User: The target is a bacterial DUF6575 domain-containing protein: MQEIVGYPLDNFSLNLRDIVDLIYFEGPLLTLFENEYGDSYLYYWCDVDEQCNRWLVFRVTRKTLRFYVTQKLSLRELIVNPVDGFLYSIELDDELQCQRCCLIQPPNLPPKYIPAVDSYYDFSKLDPEETEAKGLLLEKIWDEKHELSDLLTKLFDKPPLEMIDEPSLA

The starting nanobody, numbered sequentially, is: EVQLVESGGGLVQPGGSLRLSCVGSGRTLSNYLLGWYRQAPGQEPEFLARITPSDTTFYADSVKGRFTISRDLAKSTVYLQMDYLKPEDTAVYYCNAFDRGSGDDAWGQGTQVTVSS

Structure prediction before any mutation:
């Protein structure tokens, strides 16, 4: 497995729970998790050996997640510009037990782990019947968008925010 | 979108060897998960081997130790070296390329491998 240059941690303690697999190809490749405080994290599968799978784990805001799923941000941009300025690199065995964990800053990412510059994923083509978790995520994001927009319209008698439609991070 | 073309299939005797090639065009293969599958008539498709962007390889148990996947990015090619071939290896062999970033999921048209005495 590729060597990682990072700050080693004794354990991985974010207390994350699985929400939905955003990308699935013979297994989860990009998965949305949430901590006990409602903060969102992405798990990105980047490497594997005979004992472990290596994941890059990084926090996303609701805004950056929305921009990613609507193709206003690429996966590369999420990984090289993480909201906290760092990522976790974790190695999980077949029982999902963390064997190694470190903090890594984006300049220290192996080039082989960095997605292509055009890493925009088209989630609008998902068939909810074929990809239950992906379909549920899109409906959930869509519902939050409409619910938030409706609430803001009611409170201010006009649309005061363009969170749904504006690409503000590019 | 990447386009894939397999070659190198043919008729071989049991115990023989073949090397399959899969040439990609349209995009570089460097960020793709690359793999080989096969399908015999009346059977479900079978995963054989994968090579990752970091050059990590893994294999189905049925072919581990006999088959070797590799890639040459300068030639935009992924290979499957098949040794100690058995009649049970007779199938159409497909290469596949999946890009985690874009969701591009490309397949070749397949190449026939026949192992027969």
């Amino acid at each position: 497995m590729q060597e990682i240059v990072g700050y080693p941690l004794d354990n991985f303690s974010l207390n994350l729970r699985d929400i939905v697999d955003l990308i699935y190809f013979e297994g989860p490749l990009l998965t949305l998790f949430e901590n006990e405080y409602g903060d969102s994290y992405l798990y990105y599968w980047c490497d594997v050996d005979e004992q472990c799978n290596r994941w890059l784990v990084f926090r996303v805001t609701r805004k950056t997640l929305r921009f990613y799923v609507t193709q206003k941000l690429s996966l590369r941009e999420l990984i090289v510009n993480p909201v906290d300025g760092f990522l976790y690199s974790i190695e999980l065995d077949d029982e999902l037990q963390c064997q190694r964990c470190c903090l890594i800053q984006p300049p220290n990412l192996p080039p082989k782990y960095i997605p292509a510059v055009d890493s925009y994923y088209d989630f609008s083509k998902l068939d909810p019947e074929e990809t239950e978790a992906k379909g549920l995520l899109l409906e959930k994001i869509w519902d939050e968008k409409h619910e938030l927009s409706d609430l803001l319209t009611k409170l201010f008698d006009k649309p005061p925010l363009e969170m749904i439609d504006e690409p503000s991070l590019a | 979108e990447v386009q894939l073309v397999e070659s190198g299939g043919g008729l071989v005797q049991p115990g023989g060897s073949l090397r399959l090639s899969c040439v990609g065009s349209g995009r570089t293969l460097s960020n793709y998960l690359l793999g080989w599958y096969r399908q015999a008539p009346g059977q479900e498709p079978e995963f054989l081997a994968r090579i990752t962007p970091s050059d990590t390889t893994f294999y189905a148990d049925s072919v581990k130790g006999r088959f070797t996947i590799s890639r040459d990015l300068a030639k935009s090619t992924v290979y499957l070296q098949m040794d100690y071939l058995k009649p049970e290896d007779t199938a159409v062999y497909y290469c596949n390329a999946f890009d985690r970033g874009s969701g591009d999921d490309a397949w070749g048209q397949g190449t026939q491998v026949t192992v027969s005495s």

Expert: All structures and effects here are computed, not measured, and come from comparing predicted interfaces.

User: What does L to Y at position 33 do?

Expert: Computed binding goes down sharply. In CDR1, L33 rests against the target's W45, whereas the mutant cannot be reliably placed on the target. The larger, more polar tyrosine may not fit there.

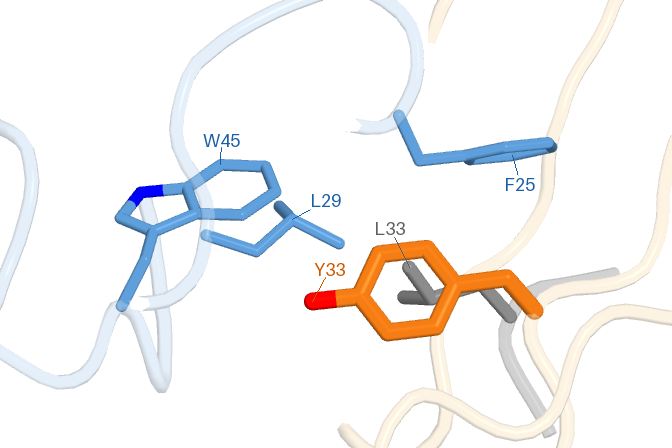
L to Y at position 33 near target F25, L29 and W45, with the old side chain gray, the new orange and the target blue. Throughout, dashed lines are the polar contacts of just the one model drawn; a bond that most other predictions lack is treated as absent in the text.

User: What about R to N at position 27 with R to V at position 100?

Expert: Computed binding goes far down. R27 in CDR1 forms a salt bridge with target D118, while R100 in CDR3 lies against target L29, Y44 and W45 and hydrogen-bonds to the last two. The mutant's placement is uncertain, and losing either arginine's reach and charge could be responsible.

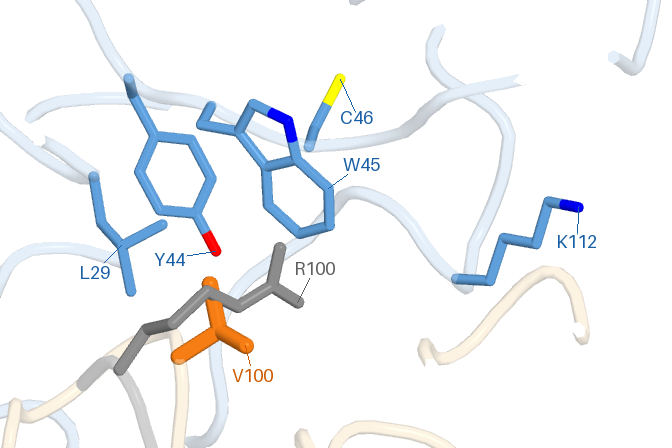
R to V at position 100, with target L29, Y44, W45, C46 and K112.

User: And T to I at position 52?

Expert: Computed binding goes up, making this the incumbent. T52 in CDR2 only grazes target W45, D47 and V48. Isoleucine settles against W45, probably because a larger nonpolar side chain covers the ring better. The binder's R100 also trades its hydrogen bond to the backbone of target W45 for bonds to those of C46 and K112.

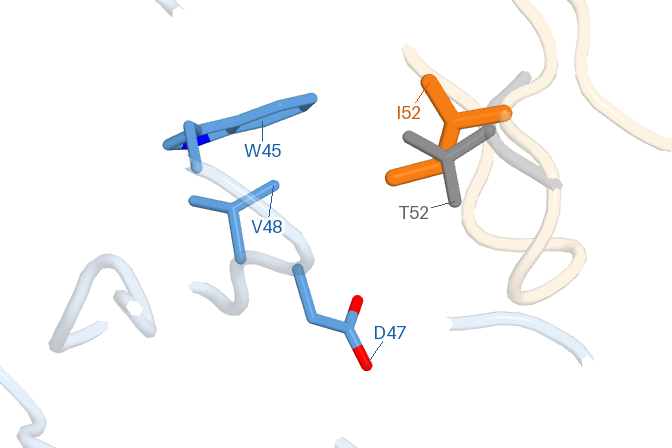
T to I at position 52, with target W45, D47 and V48.

User: How does S to W at position 102 fare?

Expert: There is a large drop in computed binding. The small S102 in CDR3 sits against target S119, and tryptophan leaves no dependable binding arrangement. The loop may need serine's compact, polar side chain.

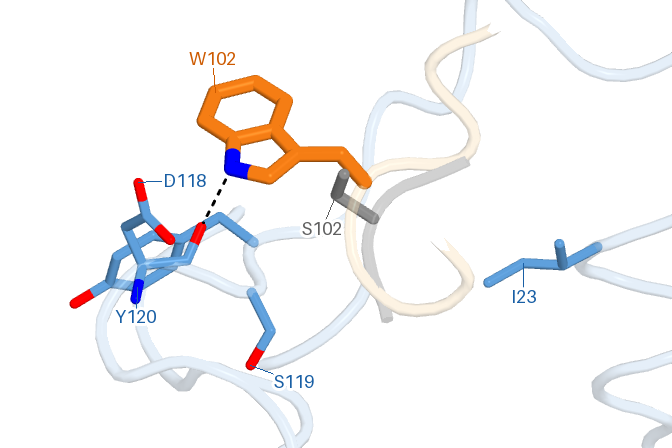
S to W at position 102, with target I23, D118, S119 and Y120.

User: Suppose we combine F to L at position 58 and F to L at position 98?

Expert: Computed binding holds about level, and the incumbent stays. L58 in CDR2 keeps the contact with target V48. L98 in CDR3 retains target F25 but loses I23 and L29. Elsewhere, binder L33 moves from target F25 to L29, and binder S102 gains a backbone hydrogen bond with target D122, which may help compensate.

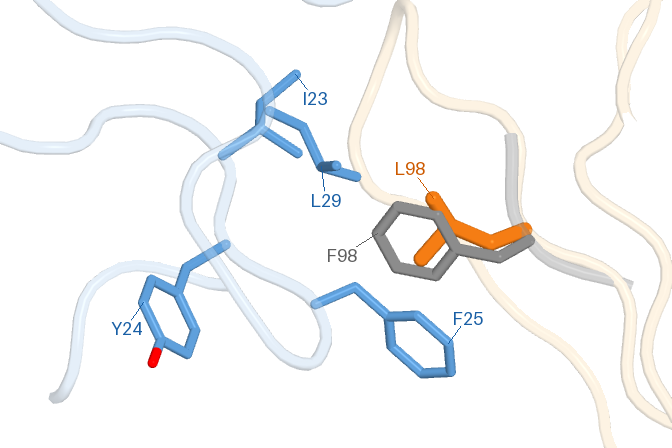
F to L at position 98, with target I23, Y24, F25 and L29.

User: What happens with G to Q at position 103?

Expert: Computed binding goes up, and the mutation joins I52 in the incumbent. G103 in CDR3 offers just a backbone hydrogen bond to target K125. Glutamine keeps it, lies along target I23, Y121 and D122, and bonds to the D122 backbone. Its length and polar tip seem to suit this mixed surface. Binder R100 also regains contacts with target L29 and W45 while losing its bond to K112.

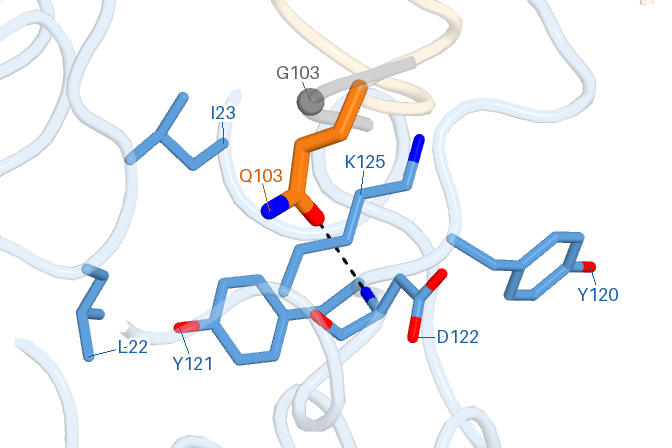
G to Q at position 103, with target I23, Y121, D122 and K125.

User: What about F to A at position 98 plus G to F at position 101?

Expert: Computed binding goes down steeply. Alanine removes the ring covering target I23, F25 and L29, while phenylalanine adds bulk where CDR3 skims target I23, L75, S119 and Y120. The predicted complex is unreliable, and either mutation could be the cause.

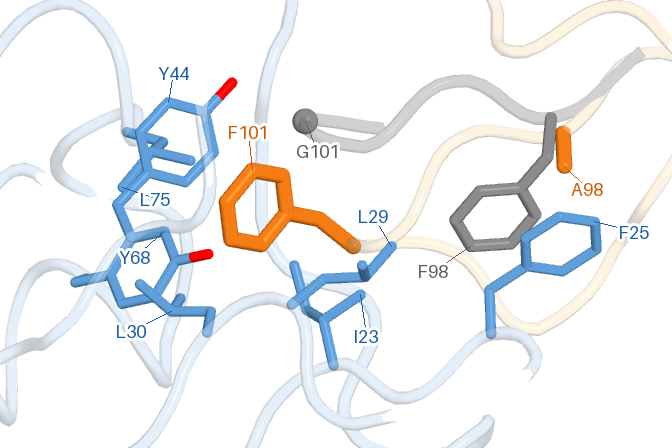
F to A at position 98 and G to F at position 101, laid onto the earlier pose near target I23, F25, L29 and L75.

User: And S to P at position 102?

Expert: This sends computed binding far down. In the incumbent, S102 only brushes target D118, S119 and Y120, yet the mutant has no clear placement. With tryptophan also disfavored, serine may matter mainly for the loop's shape, which proline would constrain.

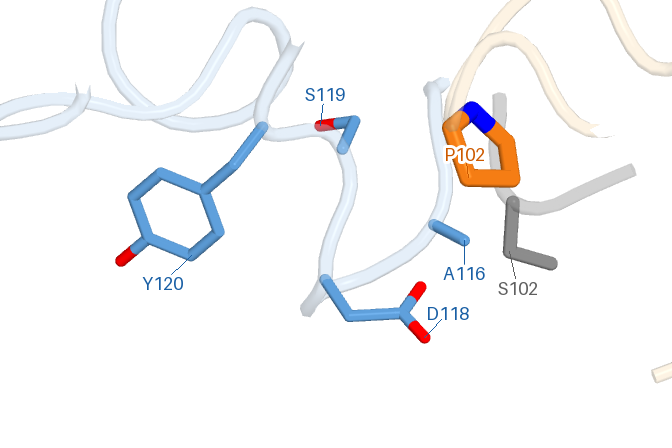
S to P at position 102, with target A116, D118, S119 and Y120.

User: What does G to S at position 101 do alone?

Expert: Computed binding goes down by a wide margin. Unlike glycine, serine contacts target P115 and hydrogen-bonds to the A116 backbone. However, binder N31 loses target A116, R100 loses target L29, and D55 loses its salt bridge to target K112. Even a small side chain may disturb this loop, consistent with the phenylalanine mutant.

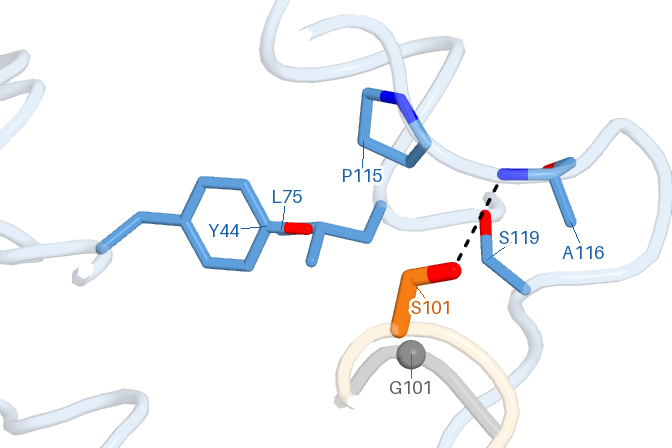
G to S at position 101, with target Y44, L75, P115, A116 and S119.

User: How about P to I at position 53 with S to L at position 102?

Expert: The pair takes computed binding down sharply. In CDR2, I53 makes only glancing contact with target K112, as proline does, and with C46. L102 presses against target A116, D118 and S119, but binder N31 loses target A116, and binder D55 its salt bridge to target K112. Those losses may outweigh the added packing, though neither mutation is isolated.

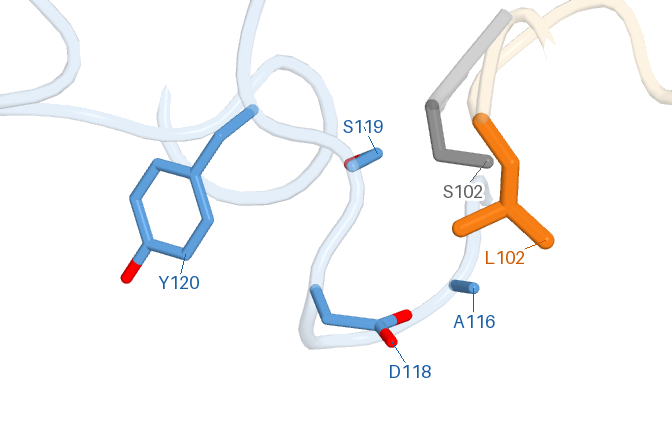
S to L at position 102, with target A116, D118, S119 and Y120.

User: And F to W at position 98 with D to N at position 105?

Expert: Computed binding goes down heavily. F98 covers target I23, F25 and L29, while D105 in CDR3 hardly reaches target F25 and K125. The mutant finds no convincing position. Tryptophan may be too large for that patch, but the asparagine could contribute.

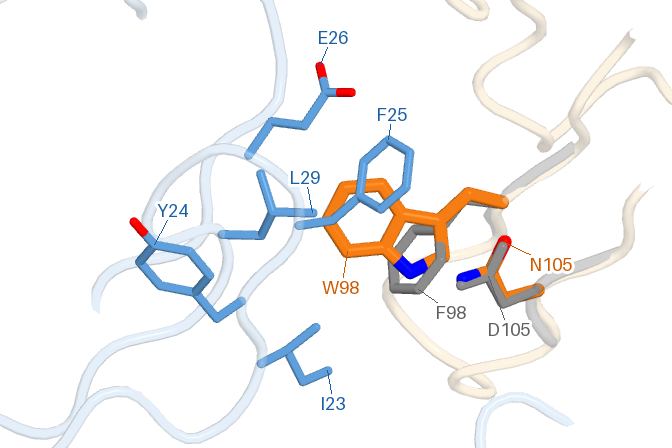
F to W at position 98 and D to N at position 105, laid onto the earlier pose near target I23, F25, E26 and L29.

User: What comes of S to T at position 54 with R to K at position 100?

Expert: A large fall in computed binding follows, and the nanobody shifts. S54 in CDR2 hydrogen-bonds to target D47, whereas T54 ends up by target I23 and Y44. K100 holds no consistent contact, giving up arginine's packing and its bonds to the backbones of target W45 and C46. Positive charge alone may not suffice, although the threonine could also drive the shift.

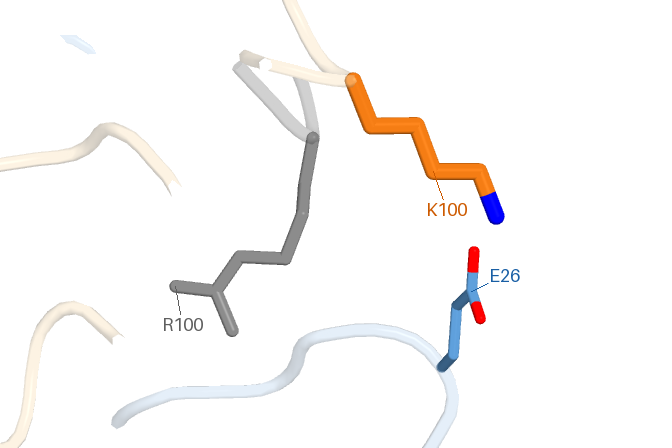
R to K at position 100 near target E26, with the old binder laid onto the new pose.

User: What about F to Y at position 58 with D to L at position 105?

Expert: Computed binding goes up, and both mutations enter the incumbent. Y58 keeps the contact with target V48. L105 packs against target F25, which aspartate only grazes, while binder L33 and R50 lose their contacts with that ring. A nonpolar partner plausibly suits F25 better than a charged one, but the two mutations' shares cannot be separated.

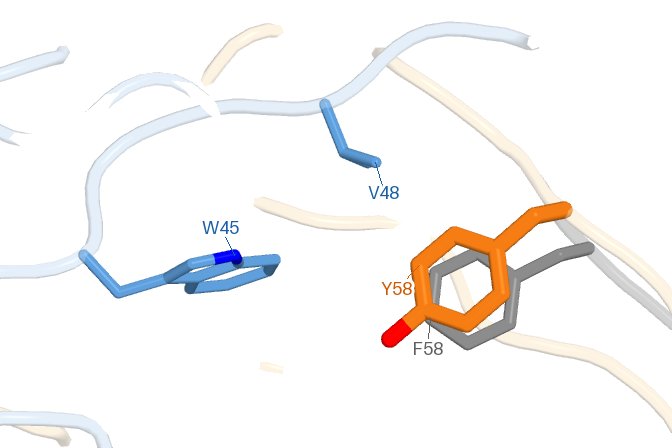
F to Y at position 58, with target W45 and V48.

User: And P to Q at position 53?

Expert: Computed binding goes down. Glutamine hydrogen-bonds to the backbone of target K112, which proline scarcely meets, but binder D55 loses its salt bridge to that lysine and R100 its packing on target W45. The isoleucine mutant loses the same bridge, suggesting that proline helps position CDR2.

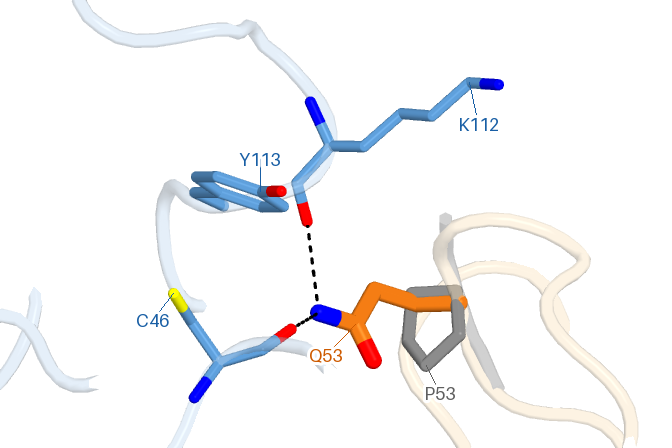
P to Q at position 53, with target C46, K112 and Y113.

User: What does S to R at position 54 do?

Expert: It brings computed binding far down. Serine hydrogen-bonds to target D47, and although arginine could in principle pair with that acid, no trustworthy complex emerges. Together with the threonine mutant, this suggests a need for a very small hydrogen-bond donor.

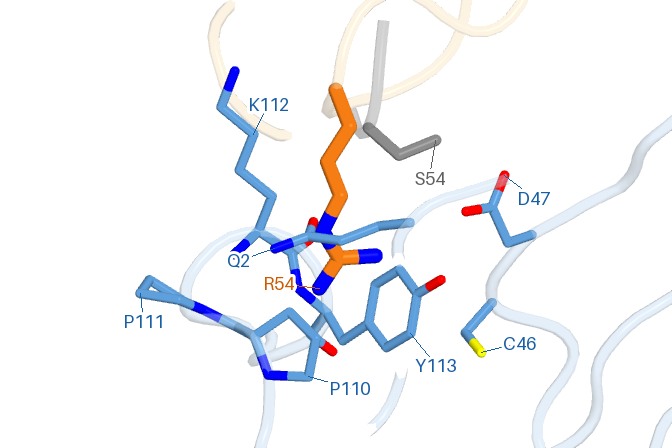
S to R at position 54, laid onto the earlier pose near target C46, D47 and K112.

User: Which design is best overall, and what does this target want?

Expert: The best carries I52, Y58, Q103 and L105, with computed binding far above the start and a confidently predicted interface: EVQLVESGGGLVQPGGSLRLSCVGSGRTLSNYLLGWYRQAPGQEPEFLARIIPSDTTYYADSVKGRFTISRDLAKSTVYLQMDYLKPEDTAVYYCNAFDRGSQDLAWGQGTQVTVSS

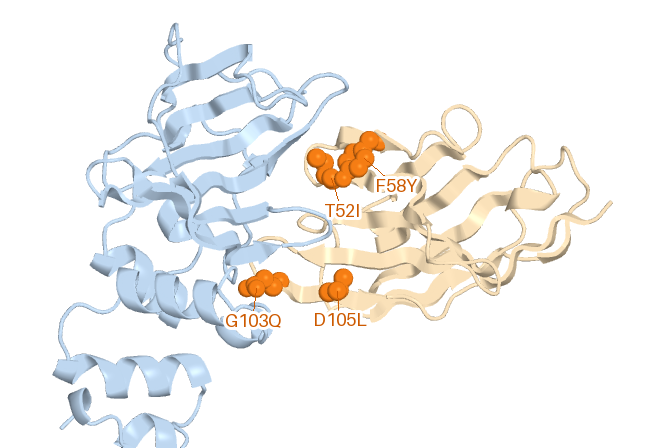
The whole final complex, with the target pale blue, the binder pale orange and side chains differing from the start as orange spheres.

The predictions favor nonpolar cover for the target's hydrophobic residues: binder L33 and I52 on target W45, Y58 on target V48, F98 on target I23, F25 and L29, and L105 on target F25. Leucines at binder positions 58 and 98 are tolerated together. Binder R100 and Q103 supply long side chains that both pack and hydrogen-bond to the target's backbone, at W45 and D122 respectively.

The favored design also pairs binder R27, R50 and D55 with the opposite charges of target D118, E26 and K112. Hydroxyl groups serve too, with binder S54 and T56 bonding to target D47 and framework Y37 to target E26.

The predictions favor keeping binder P53, S54, G101 and S102, probably for fit and loop shape, and avoiding tyrosine at 33. Replacing R100, or putting alanine or tryptophan at 98, also looks risky, though these appear only in double mutants. New contacts seem a poor trade when they displace established ones, such as the salt bridge from binder D55 to target K112.